The target is a RelE/ParE family toxin from a type II toxin-antitoxin system of Duganella.

Target sequence: MTLPITFDPAATADVVDAVHWYEGQRKGLGARFYAEMTRVVKLAAAHPLRYPLTQSDIRRISLHRFPYSIYFRVEPKRLVVLAVFHARRNPSRLTP

Starting antibody Fv, heavy chain then light chain, each numbered sequentially: VH: QVQLQESGPGLVAPSQSLSITCTVSGFSYTIIAVNWVRQPPGKGLEWLGMILGVDYIYYNSALKSRLSISKDNSKSQVFLKMNSLHTDDTARYYCARYGKTGLGYWGQGTTVTVSS VL: DIVLTQSPASLSASVGETVTITCRASGNIYSRLAWYQQKQGKSPQLLVYYASKLADGVPSRFSGSGSGTQYSLKINSLQPDDFGSYYCQHSIHSITFGGGTKLEIK

Both the structures and the effects described here were computed, by predicting each complex and scoring its binding interface; nothing was measured.

## Variant 1: heavy 31 and light 94

Heavy p.Ile31Phe in CDR-H1 was combined with light p.Ser94Val in CDR-L3. Predicted binding was improved, and this variant became the parent. Heavy Ile31 had made no steady contact with the target, whereas Phe31 packed against target Val19, Ala31 and Tyr34. Light residue 94 only grazed target Pro9 before and after. The larger aromatic side chain probably helped by covering more nonpolar surface, but the two mutations were not separated.

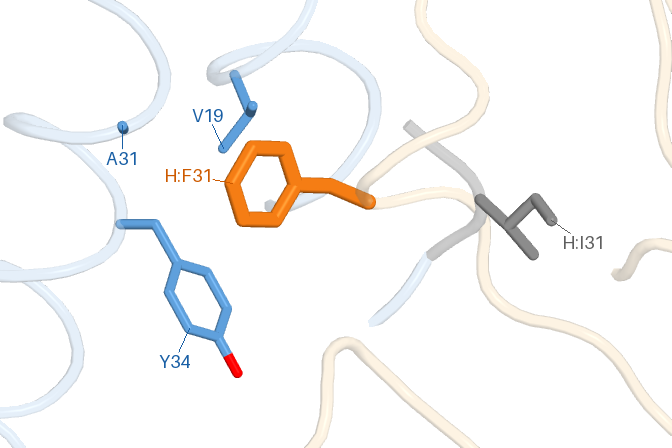
Heavy p.Ile31Phe, with the old side chain in gray, the new one in orange and target Val19, Ala31 and Tyr34 in blue; the old binder is laid onto the new pose. The close-ups each come from a single predicted structure, whose polar contacts are dashed; the text goes by what most predictions agree on, which may be fewer bonds.

## Variant 2: heavy 27 and heavy 52

This variant carried heavy p.Phe27Leu in CDR-H1 and heavy p.Leu52Pro in CDR-H2. It was predicted to diminish binding greatly, so the parent stayed. Leu52 had packed against target Phe7, Thr12 and Val15; Pro52 kept only a slight touch on Thr12. Leu27 lost the parent's weak contact with target His20. The whole pose also shifted. The smaller proline probably left nonpolar target surface uncovered.

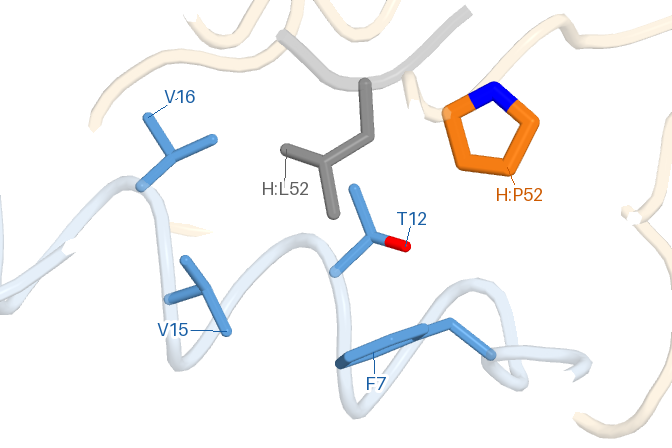
Heavy p.Leu52Pro beside target Phe7, Thr12, Val15 and Val16.

## Variant 3: light 93 and light 95

Two CDR-L3 residues were changed together, light p.His93Lys and light p.Ile95Arg. The pair was computed to be highly unfavorable and was dropped. In the parent, His93 hydrogen-bonded to target Asp8 and packed on target Arg78 and Val80, while Ile95 packed on target Pro9. Neither new side chain could be placed with confidence. Adding positive charge near target Arg78 may have been costly, although without a reliable pose this remains a guess.

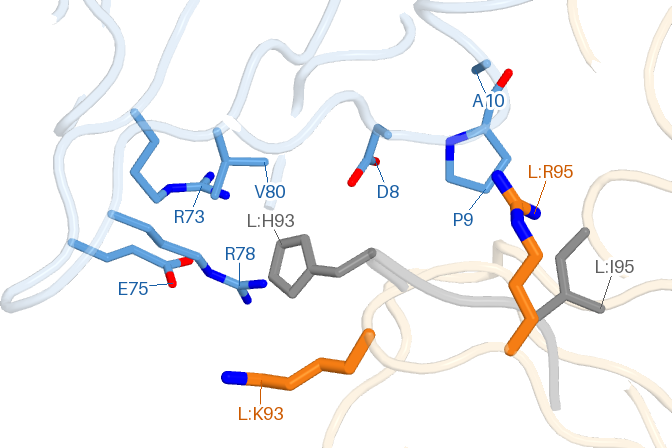
Light p.His93Lys and p.Ile95Arg near target Asp8, Pro9, Ala10, Arg73, Glu75, Arg78 and Val80, with the variant laid onto the earlier design's pose.

## Variant 4: heavy 55 and light 32

Heavy p.Asp55Met in CDR-H2 was paired with light p.Arg32Val in CDR-L1. The variant underperformed the parent in silico by a wide margin and was not kept. Asp55 had hydrogen-bonded to target Tyr34, but Met55 found no steady partner. Arg32 had formed a salt bridge with target Asp8; Val32 merely brushed target Ala10 and Arg93. Both mutations replaced a charged side chain with one that cannot make such polar links, a likely reason for the loss.

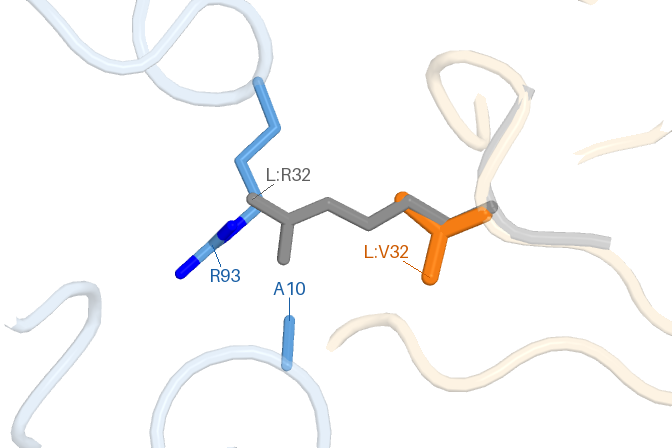
Light p.Arg32Val near target Ala10 and Arg93, with the old binder laid onto the new pose.

## Variant 5: heavy 97 and light 30

Here heavy p.Arg97Tyr in CDR-H3 was tested with light p.Tyr30Phe in CDR-L1. Predicted binding was reduced, though less drastically than in the three variants before it, and the parent was retained. Arg97 gave up its salt bridge with target Asp17, and Tyr97 packed on target Val16 instead. Phe30 still packed on target Pro96, as Tyr30 had. The missing charge pairing is a plausible cause, but contacts from heavy Tyr98 to target Ala10 and from light Ile95 to target Pro9 disappeared too.

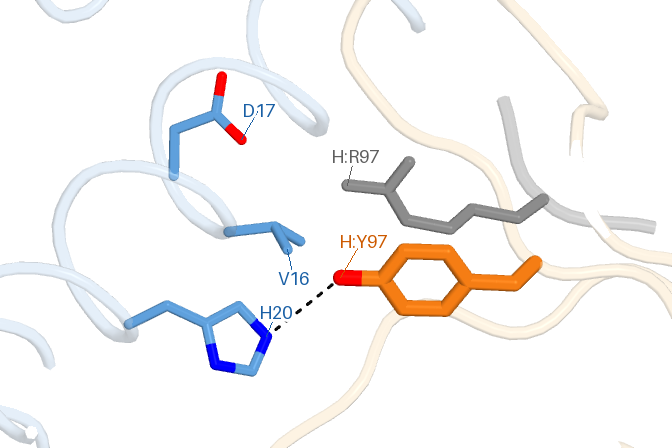
Heavy p.Arg97Tyr beside target Val16, Asp17 and His20.

## Variant 6: heavy 55 and heavy 56

Neighboring CDR-H2 residues were exchanged as heavy p.Asp55Phe and heavy p.Tyr56Ser. This was predicted to diminish binding severely, and the parent did not change. Phe55 packed on target Ile5, Phe7, Thr38 and Lys42, but the hydrogen bond from Asp55 to target Tyr34 was gone. Tyr56 had packed on Ile5 and Phe7; the small Ser56 offered only a hydrogen bond to the backbone of Ile5. The new packing at 55 evidently did not compensate, and the contacts do not fully explain so large a drop.

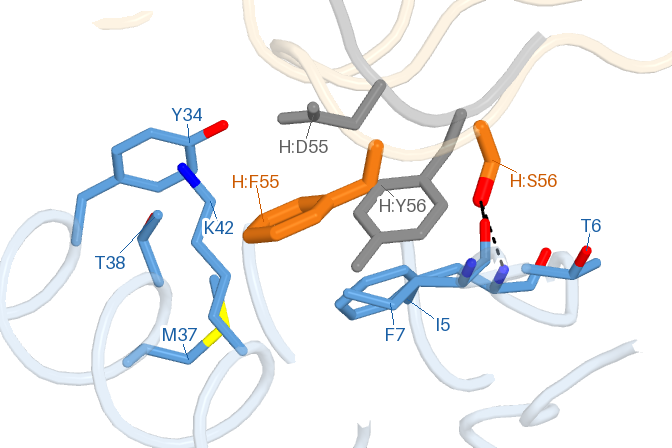
Heavy p.Asp55Phe and p.Tyr56Ser among target Ile5, Thr6, Phe7, Tyr34, Met37, Thr38 and Lys42, with the old binder laid onto the new pose.

## Variant 7: heavy 55 and heavy 97

Heavy p.Asp55Gly in CDR-H2 accompanied heavy p.Arg97Asp in CDR-H3. Computed binding was far less favorable, leaving the parent in place. The parent's Asp55 hydrogen bond to target Tyr34 and Arg97 salt bridge with target Asp17 had no dependable replacements, since neither new residue was positioned confidently. Asp97 would put a negative charge where a positive one had faced target Asp17, so repulsion is a reasonable suspicion.

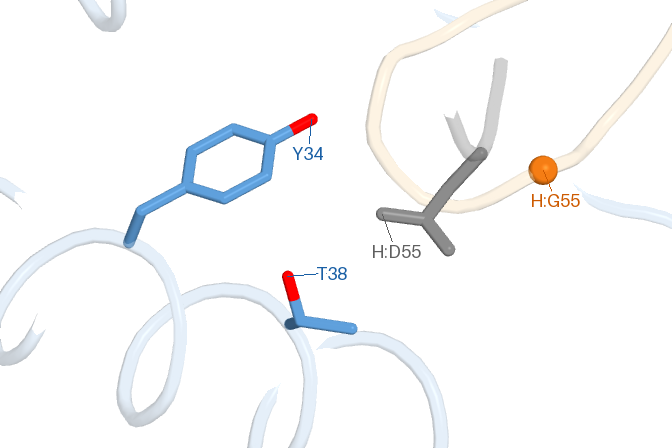
Heavy p.Asp55Gly near target Tyr34 and Thr38.

## Variant 8: heavy 58 and heavy 100

The mutations were heavy p.Tyr58Asn in CDR-H2 and heavy p.Lys100Arg in CDR-H3. Together they outperformed the parent in silico and formed the new parent. Asn58 kept its packing on target Thr6 but lost Tyr58's hydrogen bonds to the backbone of target Ile5 and Phe7. Arg100 preserved the salt bridge with target Asp17 and also packed on it. Elsewhere, the heavy Leu52 backbone regained a hydrogen bond to target Tyr34, while the Arg97 salt bridge was lost. Stronger engagement of Asp17 by Arg100 may have contributed, but neither mutation was isolated.

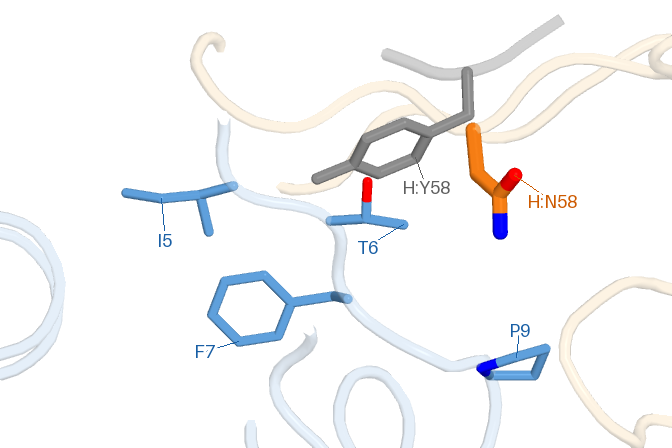
Heavy p.Tyr58Asn beside target Ile5, Thr6, Phe7 and Pro9.

## Variant 9: heavy 53 and light 93

Heavy p.Gly53Pro in CDR-H2 was joined to light p.His93Asp in CDR-L3. Predicted binding was much reduced, and the parent was kept. Residue 53 barely met target Tyr34 in either form, yet neighboring Leu52 lost its contacts with Tyr34 and Val15. His93 had hydrogen-bonded to target Asp8 and to the backbone of target Pro96; Asp93 instead sat close to Asp8. Two like negative charges there probably repelled each other.

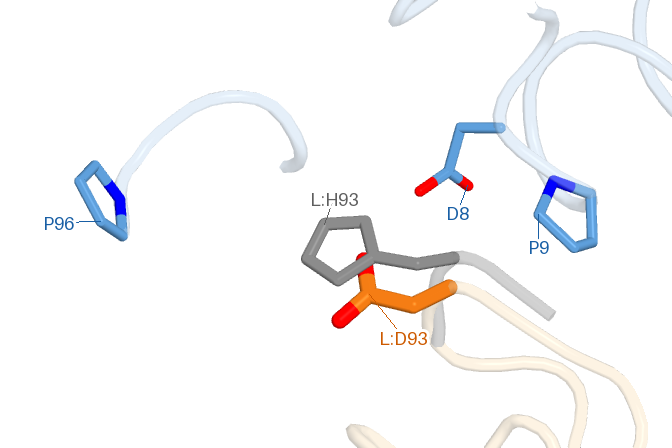
Light p.His93Asp near target Asp8, Pro9 and Pro96.

## Variant 10: heavy 29 and heavy 56

This variant combined heavy p.Tyr29Ser in CDR-H1 with heavy p.Tyr56Pro in CDR-H2. It was computed to be strongly unfavorable, so the parent stood. Tyr29 had packed on target His20 and Glu23, where Ser29 made no steady contact. Pro56 held on to target Phe7 but not Ile5. Replacing two large aromatic side chains with smaller ones likely cost contact area.

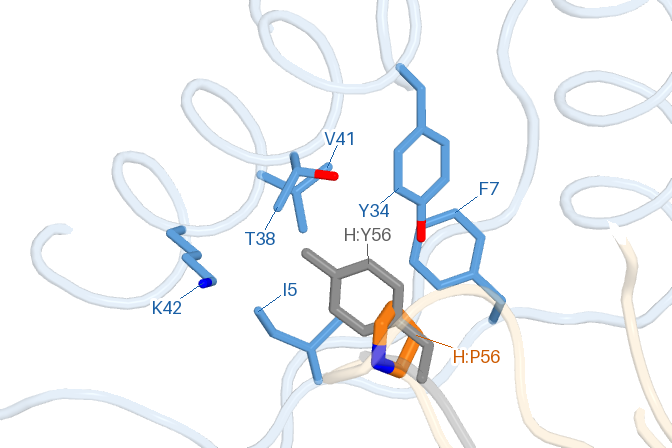
Heavy p.Tyr56Pro among target Ile5, Phe7, Tyr34, Thr38, Val41 and Lys42.

## Variant 11: heavy 29 and light 95

Heavy p.Tyr29Gln in CDR-H1 was tried with light p.Ile95Glu in CDR-L3. The result fell far below the parent in predicted binding and was set aside. Gln29 gained a hydrogen bond to target Glu23 but no longer packed on His20. Glu95 packed on target Pro9, which Ile95 had only grazed. These local changes do not explain the large loss; hydrogen bonds from heavy Asp55, heavy Tyr98 and light His93 to the target also vanished.

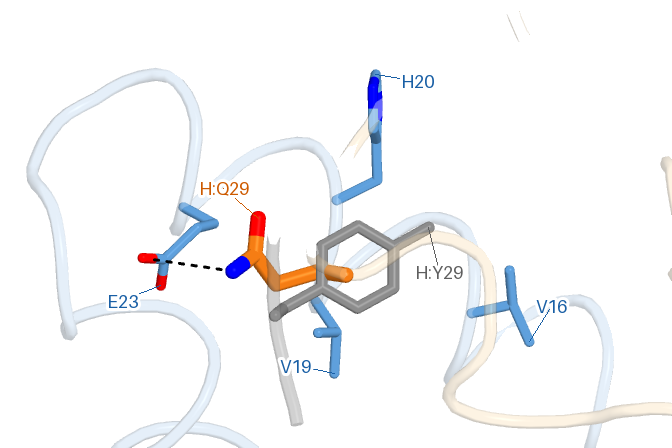
Heavy p.Tyr29Gln beside target Val16, Val19, His20 and Glu23.

## Variant 12: heavy 53 and heavy 98

The changes were heavy p.Gly53Ala in CDR-H2 and heavy p.Tyr98Arg in CDR-H3. They were predicted to diminish binding substantially, and the parent remained. Ala53 packed on target Tyr34, a small local gain. Tyr98 had packed on target Pro9, Thr12 and Ala13 and hydrogen-bonded to the backbone of Pro9, whereas Arg98 only touched Pro9 lightly. A charged side chain probably suits this largely nonpolar patch poorly.

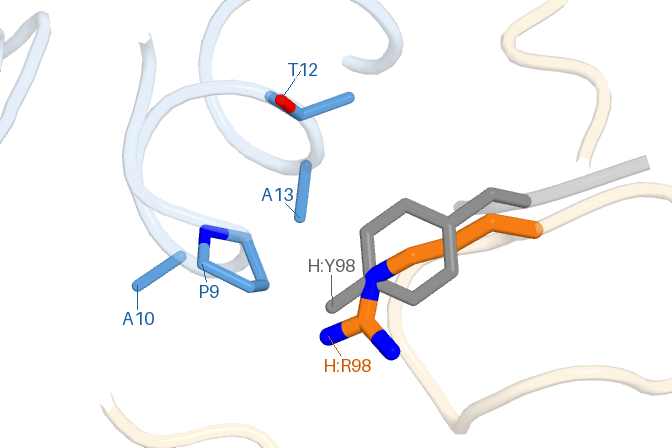
Heavy p.Tyr98Arg near target Pro9, Ala10, Thr12 and Ala13.

## Variant 13: heavy 53 and light 30

Heavy p.Gly53Asn in CDR-H2 was introduced alongside light p.Tyr30Arg in CDR-L1. In silico, the variant greatly underperformed the parent, which was carried on. Asn53 hydrogen-bonded to target Tyr34, but the links to Tyr34 from heavy Leu52 and Asp55 were lost. Tyr30 had packed on target Thr95 and Pro96; Arg30 hardly reached Leu94 and Pro96. Loss of the aromatic ring beside proline may have hurt.

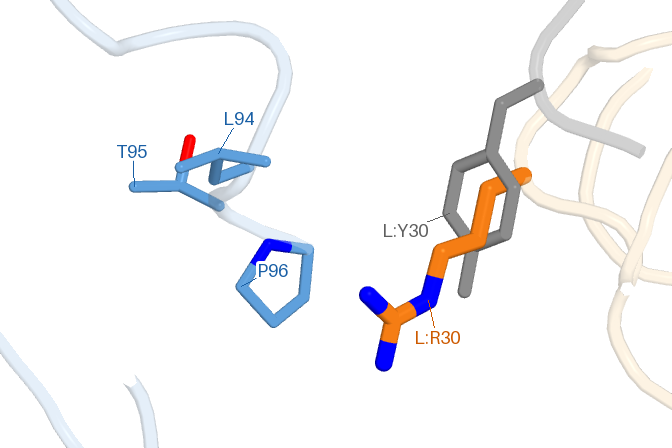
Light p.Tyr30Arg beside target Leu94, Thr95 and Pro96.

## Variant 14: heavy 56 and heavy 98

Heavy p.Tyr56Lys in CDR-H2 was paired with heavy p.Tyr98Gly in CDR-H3. Predicted binding dropped sharply, with no change of parent. Lys56 hydrogen-bonded to target Tyr34 and stayed on Phe7, but left Ile5. Gly98 made none of Tyr98's steady contacts with target Pro9, Thr12 and Ala13. With no side chain beyond hydrogen, glycine could not cover that patch, a likely part of the loss.

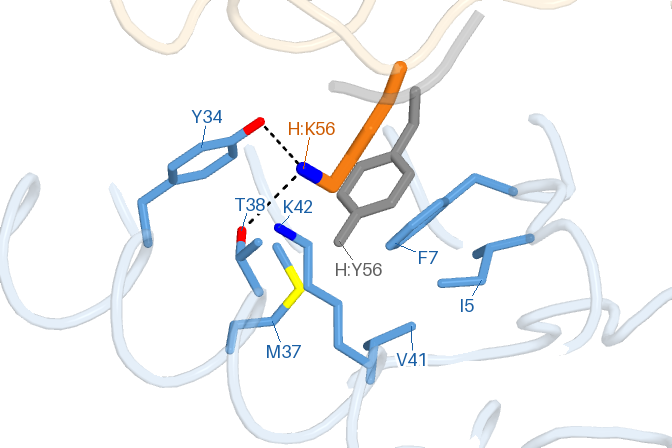
Heavy p.Tyr56Lys among target Ile5, Phe7, Tyr34, Met37, Thr38, Val41 and Lys42.

## Variant 15: heavy 56 and light 32

Heavy p.Tyr56Ala in CDR-H2 was combined with light p.Arg32Tyr in CDR-L1. The pair was computed to be markedly unfavorable, and the parent was unchanged. Ala56 still packed on target Ile5 and Phe7, though with a much smaller side chain. Tyr32 gained a hydrogen bond to target Arg93, where Arg32 had made only slight contacts in this parent. Reduced bulk at 56 is one plausible cause; heavy Leu52 and Asp55 also lost contacts with target Tyr34.

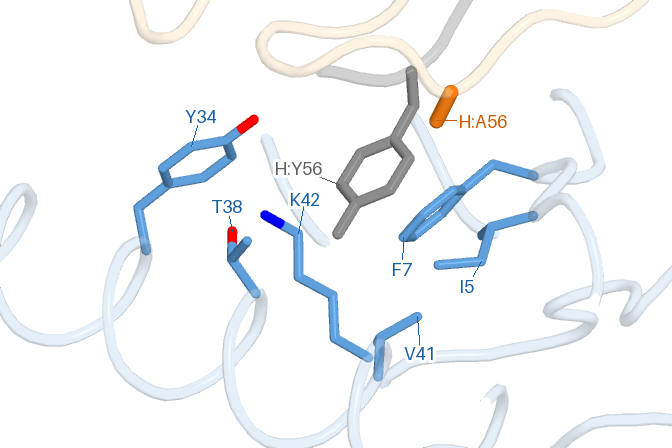
Heavy p.Tyr56Ala near target Ile5, Phe7, Tyr34, Thr38, Val41 and Lys42.

## Variant 16: heavy 56 and light 93

Heavy p.Tyr56Phe in CDR-H2 was tested with light p.His93Gln in CDR-L3. The combination was predicted to boost binding and replaced the parent. Phe56 kept target Ile5 and Phe7 and added Thr38 and Val41. Light residue 93 exchanged its side-chain hydrogen bonds for one from its backbone to target Asp8. Heavy Asp55 also gained a salt bridge with target Lys42, and light Arg32 regained one with Asp8. A fully nonpolar ring at 56 probably suited its greasy surroundings, but the credit remains shared.

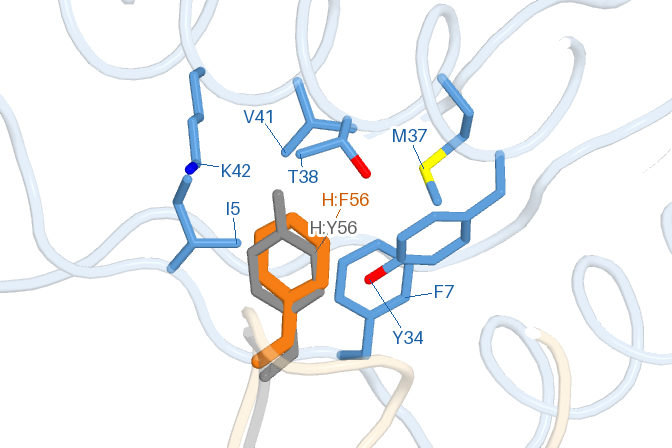
Heavy p.Tyr56Phe among target Ile5, Phe7, Tyr34, Met37, Thr38, Val41 and Lys42.

## The final design

Variant 16 was the best overall, and its predicted binding was far better than that of the starting antibody.

Final heavy and light chains: VH: QVQLQESGPGLVAPSQSLSITCTVSGFSYTFIAVNWVRQPPGKGLEWLGMILGVDFINYNSALKSRLSISKDNSKSQVFLKMNSLHTDDTARYYCARYGRTGLGYWGQGTTVTVSS VL: DIVLTQSPASLSASVGETVTITCRASGNIYSRLAWYQQKQGKSPQLLVYYASKLADGVPSRFSGSGSGTQYSLKINSLQPDDFGSYYCQHSIQVITFGGGTKLEIK

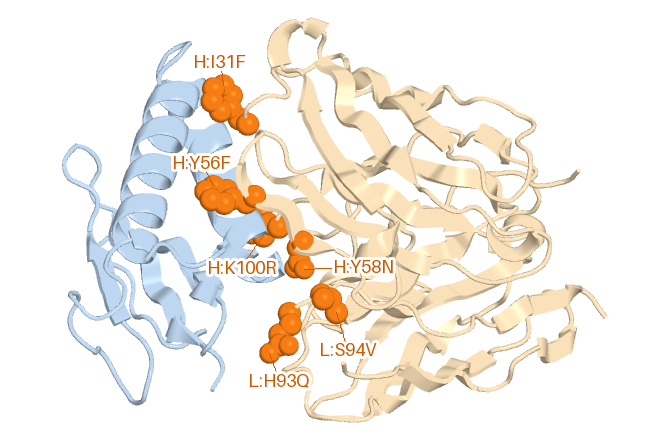
The whole final complex, with the target in pale blue, the binder in pale orange and the side chains that differ from the start as orange spheres.

## What this target wants from a binder

Every variant changed two residues, so these lessons are what the predictions favor, not isolated effects. In CDR-H2, they favored a large aromatic at heavy 56, best as Phe, against target Ile5 and Phe7; Ser, Pro, Lys and Ala all appeared in much weaker variants. Leu52 covered nonpolar surface and Asp55 served target Tyr34 and Lys42, and no replacement tried at either position accompanied a gain. Gly53 was also best left alone, though the reason is unclear.

In CDR-H3, Tyr98 suited the patch of target Pro9, Thr12 and Ala13, while Arg100 supplied positive charge for target Asp17. An acidic residue facing Asp17 is best avoided. In CDR-H1, Tyr29 was favored over Ser or Gln. Phe31 came in with an improvement, but made no listed contact in the final pose.

On the light chain, the predictions favored aromatic Tyr30 beside target Pro96, Arg32 for target Asp8, and nonpolar Ile95 against target Pro9. Position 93 did best with a neutral polar Gln; both Lys and Asp appeared in far weaker variants.